The target was a DUF4468 domain-containing protein from Bacteroidota.

Target sequence: MKILLILLFFLPLISFSQDYTEVVEVPGKTAGQLYSAAREWFAKSFISADNALLMDDRVSGKIVAKGSILVVESFVRSDRYANFTIKVSFKDGRYKTEITDISVTNEAQEGSQVTTTPFKTYLDKKEYYKNNSDPDWIINNAPAGIKIGKLAAKAAAQPNQATYNLICKIESEMQDLLSKLQEEIKKSEDDW

Starting minibinder: DFEELDKELDQNPANNIRALQMIAKRLEKEIKKREKKAKSEEEKQSLKSLKNILAGIKMAIAHQ

Computed backbone of the complex, before any changes:
Amino acid sequence: MKILLILLFFLPLISFSQDYTEVVEVPGKTAGQLYSAAREWFAKSFISADNALLMDDRVSGKIVAKGSILVVESFVRSDRYANFTIKVSFKDGRYKTEITDISVTNEAQEGSQVTTTPFKTYLDKKEYYKNNSDPDWIINNAPAGIKIGKLAAKAAAQPNQATYNLICKIESEMQDLLSKLQEEIKKSEDDW
Amino acid sequence: DFEELDKELDQNPANNIRALQMIAKRLEKEIKKREKKAKSEEEKQSLKSLKNILAGIKMAIAHQ
């Protein structure tokens, strides 16, 4: 009887942190070489005034930066930015990247306040937004006694489509940061 | 993406807005009716689902 295994699948799902963390092995390179390659990537990638290099310590082998990227550009509504902290730590033969403190900022039009929401708030409801972004799902899952037509389902889905797309965009951008740093470090030609 | 909503509604926007307004009014009436009777968690969850559908429709109307 596998009752314990079933309970393990249903015991509290600790939501994975919104953090994006990886350790990358790069055999044959020293911590100093890895630091130099990463520092060059930060210099190229974090030029914007909205980005800030918070810590750059060659001796401790750490770089910490705050970043902000445009994830939704809207002519009619507000622009949305993903904010994050990225930390890279170095040892001989490997480095660790940690992207943390991810949040979403709305820049509303004139006279409105800027709002910032933790990305976890969106992620905790990702499956809800995925289902309710699909008009066919809304039609097929309408409450008892309610028939939702195609026009109404499309209208009801659209705010959830926007939110689901925002979630997926931010996830993609965080993974891209990890991947592009890895590309830069691994293609470095200088073997000092 | 609200740009895709705008494109969909642009095909016949005046008729679509009127239809959505009528649907919204009917949903509001049904929600009020169910609020008086909802007792079980299933009924309360169904009511929440209806309110979410209505909110999306109202947002689509307001966007136009």

Every structure and binding outcome here was predicted by computer, and none was measured.

## Design 1: position 46

Changing the binder's serine 46 to valine gave weaker predicted binding. Ser46, in the second helix, had only grazed Pro143 in a target loop. Valine rested against that proline, but the binder's Arg34 lost both its hydrogen bond to the target's Ala144 backbone and its contact with Ile146. That trade may have cost more than it gained, and the starting design remained the baseline.

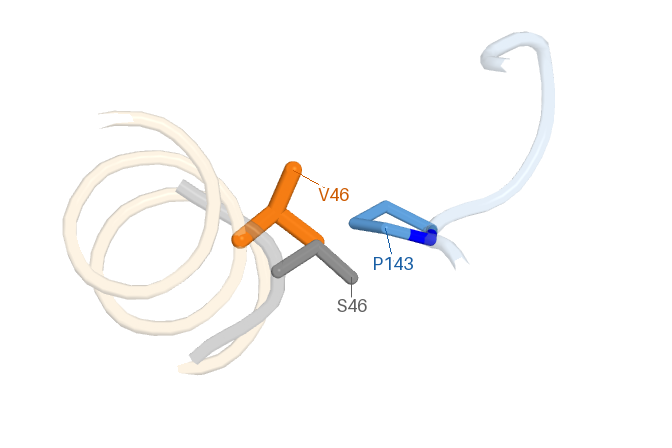
Serine 46 to valine beside Pro143, with the old side chain in gray, the new one in orange and target residues in blue. Each close-up shows one of several predicted models, with close polar atoms joined by dashes; the text goes by what most predictions agree on, which may be fewer bonds.

## Design 2: position 50

With leucine 50 to phenylalanine, predicted affinity fell sharply. The binder's Leu50 had nestled against Pro143 and Ile146 in the same target loop, whereas the edited design had no reliable binding pose. Both side chains are hydrophobic, so the rigid, larger ring was probably the wrong shape. Leucine stayed.

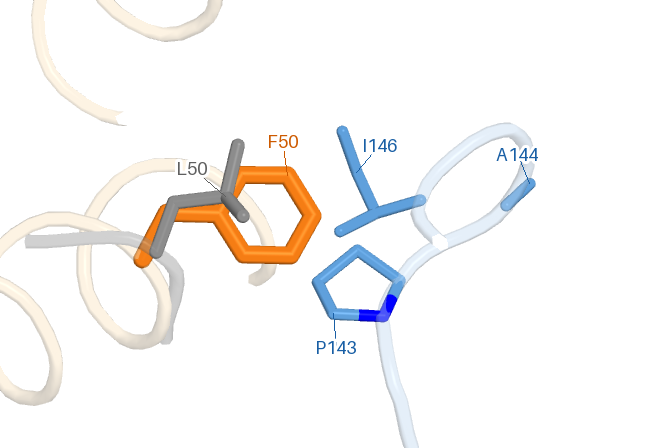
Leucine 50 to phenylalanine, laid onto the earlier pose, with target Pro143, Ala144 and Ile146.

## Design 3: position 53

Carrying isoleucine 53 to lysine, the modelled complex appeared far less stable than the baseline. Ile53, also in the second helix, had sat among the target's Ile138, Ile148 and Ala156. Lysine could not be modelled in a convincing complex, plausibly because burying a charge among nonpolar groups is costly. The edit was dropped.

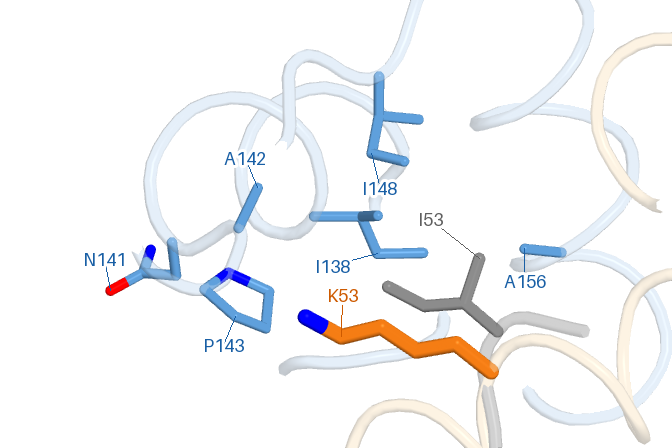
Isoleucine 53 to lysine, laid onto the earlier pose, with target residues including Ile138, Ile148 and Ala156.

## Design 4: position 16

The predicted interface for asparagine 16 to phenylalanine was much worse than the baseline's. Asn16, in the binder's first helix, had leaned on the target's Leu151. An aromatic ring might seem a natural partner for leucine, but no dependable pose emerged, perhaps for lack of room. Asparagine was retained.

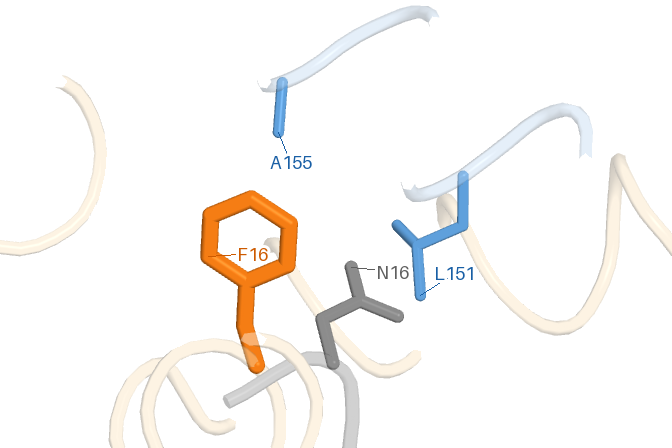
Asparagine 16 to phenylalanine near target Leu151 and Ala155.

## Design 5: position 60

Alanine 60 to valine was predicted to bind more tightly. Late in the binder's second helix, Ala60 had touched Ala155 on a target helix. Valine kept that contact and also reached Gln158, suggesting that its extra methyl groups filled available space. This design became the baseline.

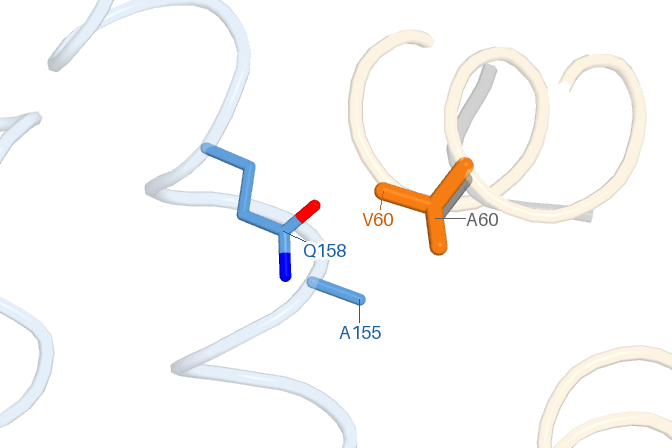
Alanine 60 to valine with target Ala155 and Gln158.

## Design 6: position 1

The aspartate 1 to glycine design was expected to bind about as well as the baseline. Neither residue, at the tip of the binder's opening loop, made lasting contact with the target, so removing the charge apparently mattered little. The edit was not kept.

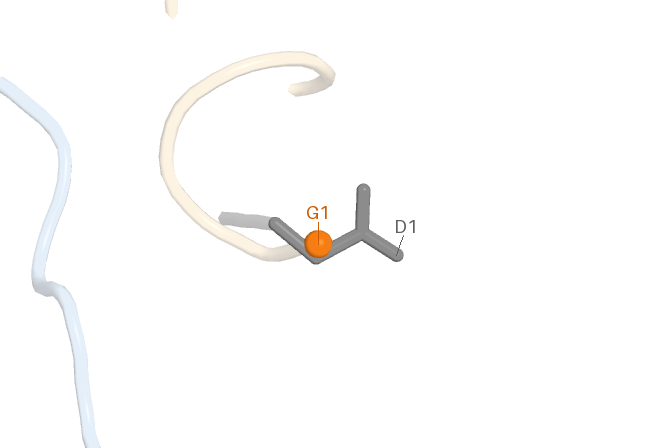
Aspartate 1 to glycine, with no target residue close enough to draw.

## Design 7: position 6

With aspartate 6 to valine, predicted affinity went down. In this baseline, the binder's loop residue Asp6 lay against the target's Gly149 and hydrogen-bonded to the backbone of Lys150. Valine, whose side chain cannot form hydrogen bonds, held no persistent contact. A polar residue may have suited this spot better, and aspartate stayed.

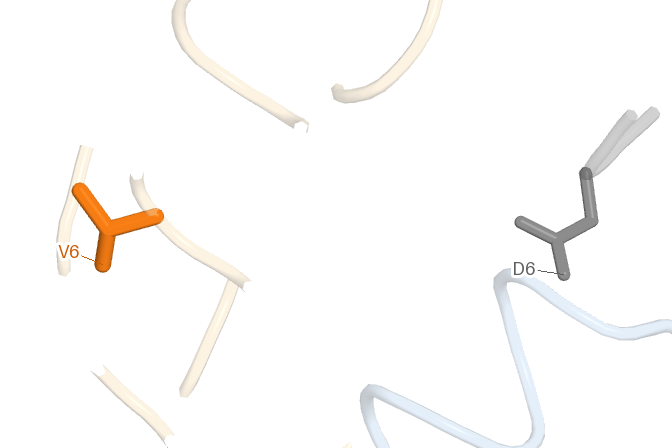
Aspartate 6 to valine, with the old binder laid onto the new pose and no target residue close enough to draw.

## Design 8: position 56

Carrying glycine 56 to asparagine, the modelled complex appeared more stable. Gly56, in the second helix, had merely brushed the target's Ala155, Ala156 and Pro159. Asparagine settled against Ala156 and Pro159, and hydrogen-bonded to both the Ala156 backbone and Asn160. Its amide seemed to supply polar partners that glycine, lacking a side chain, could not.

Elsewhere, the binder's Met59, Val60 and His63 gained contact with the target's Phe75, while Ile53 lost Ile138 and Ile148, so the benefit may not have been purely local. This became the baseline, now carrying Val60 and Asn56.

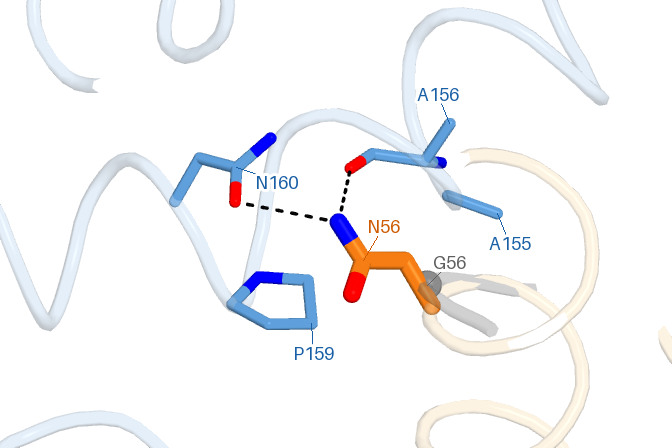
Glycine 56 to asparagine with target Ala155, Ala156, Pro159 and Asn160.

## Design 9: position 49

The predicted interface for serine 49 to lysine was about equal to the baseline's. Ser49, in the second helix, had just skimmed the target's Pro143. The longer lysine lay against it and hydrogen-bonded to the Asn141 backbone, but the binder's Leu9 let go of the target's Leu151. The new contacts brought no net gain, and serine stayed.

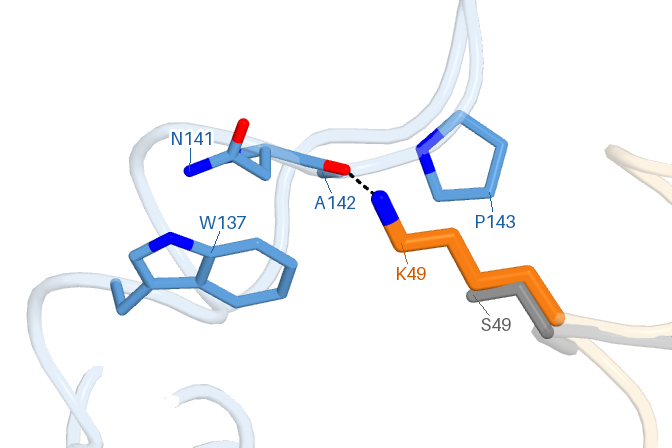
Serine 49 to lysine with target Trp137, Asn141, Ala142 and Pro143.

## Design 10: position 7

Lysine 7 to glutamine was indistinguishable from the baseline in predicted binding. Neither side chain in the binder's opening loop engaged the target consistently, which probably explained why the charge was dispensable. The baseline stood.

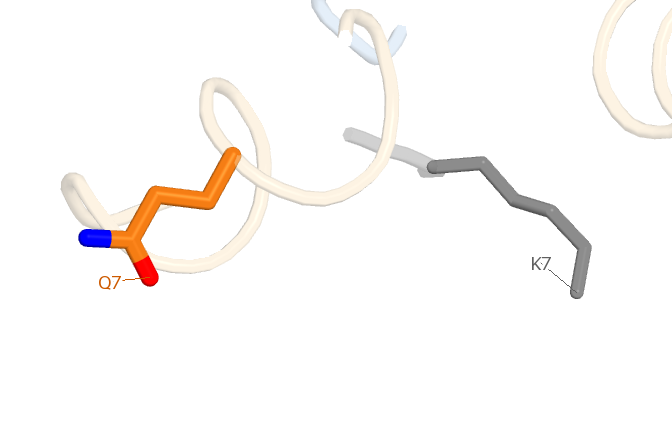
Lysine 7 to glutamine, with the old binder laid onto the new pose and no target residue close enough to draw.

## Design 11: position 16

The asparagine 16 to glutamate design was expected to bind about the same. Glutamate preserved the contact with the target's Leu151. Meanwhile the binder's Asp6 gained contacts with Lys150 and Leu151, including a hydrogen bond to the latter's backbone, to no evident benefit. Tolerance of glutamate but not phenylalanine suggested that position 16 needed a slim or polar side chain. The edit was not carried forward.

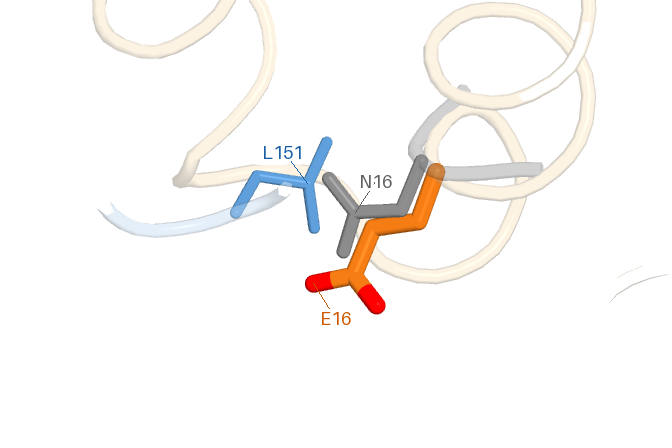
Asparagine 16 to glutamate beside target Leu151.

## Design 12: position 46

With serine 46 to phenylalanine, predicted affinity dropped steeply. In this baseline the binder's Ser46 rested on the target's Pro143, while phenylalanine left no credible pose. Together with the milder setback from valine, this suggested little tolerance for hydrophobic bulk beside that loop. Serine stayed.

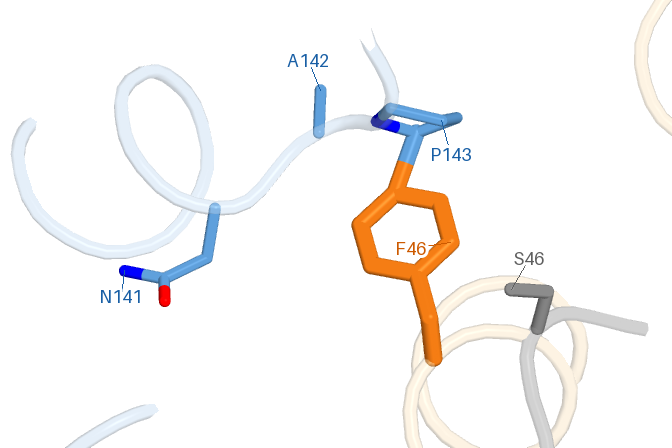
Serine 46 to phenylalanine with target Asn141, Ala142 and Pro143.

## Design 13: position 9

Carrying leucine 9 to alanine, the modelled complex appeared as stable as the baseline. Leu9 had reached from the binder's opening loop to the target's Leu151 and Lys154, and the shorter alanine lost both contacts. They apparently contributed little. The baseline was unchanged.

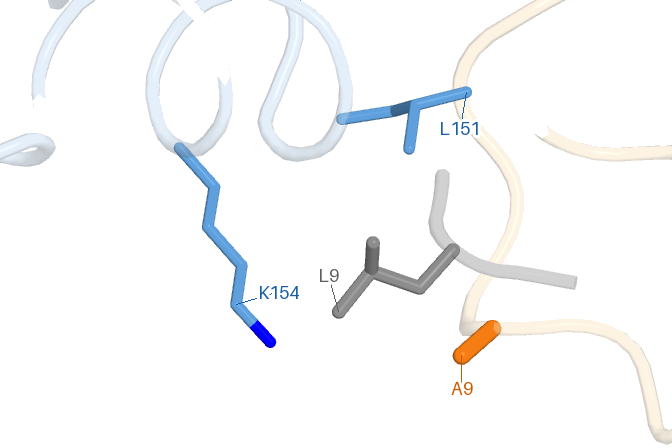
Leucine 9 to alanine with target Leu151 and Lys154.

## Design 14: position 6

The predicted interface for aspartate 6 to asparagine roughly matched the baseline's. By now the binder's Asp6 only grazed the target's Gly149. Asparagine made no stable contact, and the binder's Leu9 slipped off Leu151. Asparagine may have been gentler than valine because it stayed polar, though this baseline also had less contact to lose there. Aspartate remained.

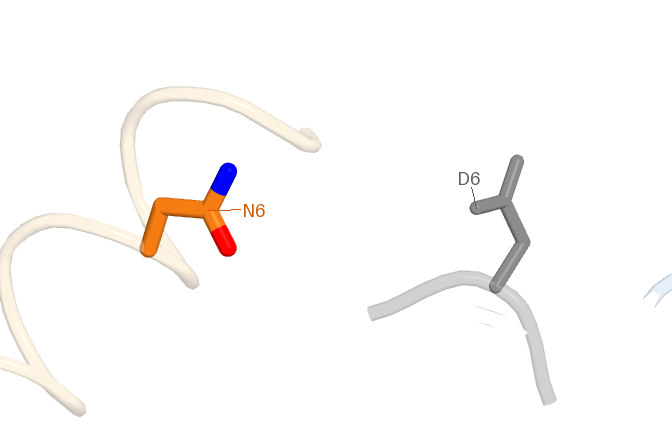
Aspartate 6 to asparagine, with the old binder laid onto the new pose and no target residue close enough to draw.

## Design 15: position 56

Asparagine 56 to valine was predicted to bind far more loosely. The binder's Asn56 had hydrogen-bonded to the target's Ala156 backbone and Asn160 while touching Pro159. Valine yielded no trustworthy pose. Since glycine had also lacked those bonds yet held a pose, valine's branched shape probably added crowding to the loss of polarity. Asparagine stayed.

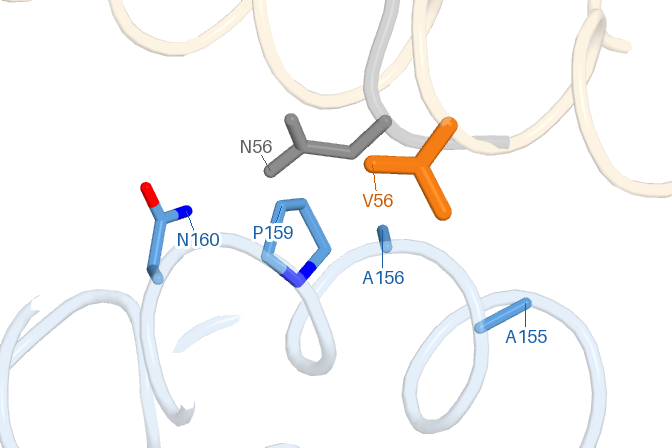
Asparagine 56 to valine with target Ala155, Ala156, Pro159 and Asn160.

## Design 16: position 52

The asparagine 52 to tyrosine design was expected to bind about as well as the baseline. Asn52, in the binder's second helix, had hydrogen-bonded to the target's Tyr128. Tyrosine packed against that residue instead, apparently an even exchange, and the edit was not adopted.

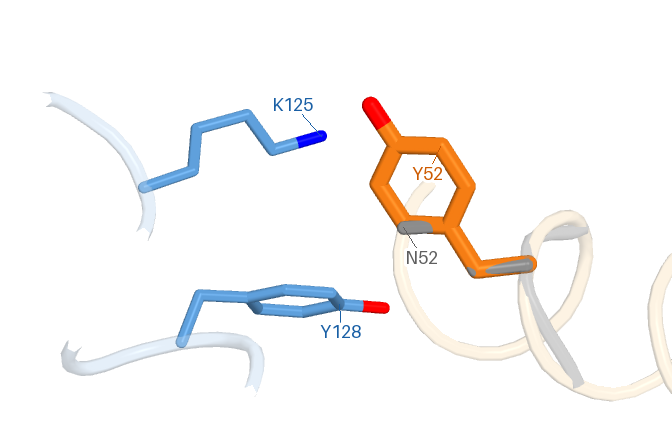
Asparagine 52 to tyrosine with target Lys125 and Tyr128.

## The final design and the target's preferences

Design 8 was the best overall, combining alanine 60 to valine with glycine 56 to asparagine. Its interface was confidently modelled, and its predicted binding was far better than the start's.

Final sequence: DFEELDKELDQNPANNIRALQMIAKRLEKEIKKREKKAKSEEEKQSLKSLKNILANIKMVIAHQ

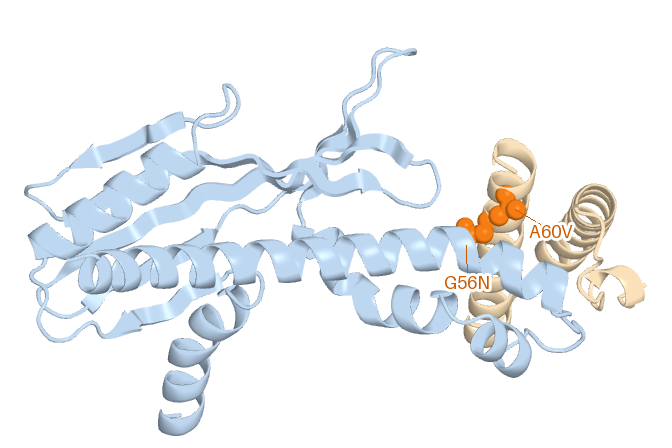
The whole final complex, with the target in pale blue, the binder in pale orange and the changed side chains as orange spheres.

The predictions favored aliphatic side chains along the binder's second helix: Leu50 against the target's Pro143 and Ile146, Ile53 against Ala156, and Val60 against Phe75, Ala155, Gln158 and Pro159. Among these, position 56 did best with asparagine, hydrogen-bonding to the Ala156 backbone and Asn160. The binder's Leu20, Ile23 and Ile57 also met the target helix, Glu30 and Arg34 held the loop around Ile146, and Met59 and His63 reached Phe75, though none of these was edited.

Small serine suited binder position 46, and polar residues suited 6 and 16, while positions 1, 7, 9, 49 and 52 tolerated the edits tried. The predictions argued against phenylalanine at 16, 46 or 50, lysine at 53, and valine at 6, 46 or 56. Overall, they favored modest additions where there was room, with polar groups placed where the target could answer them.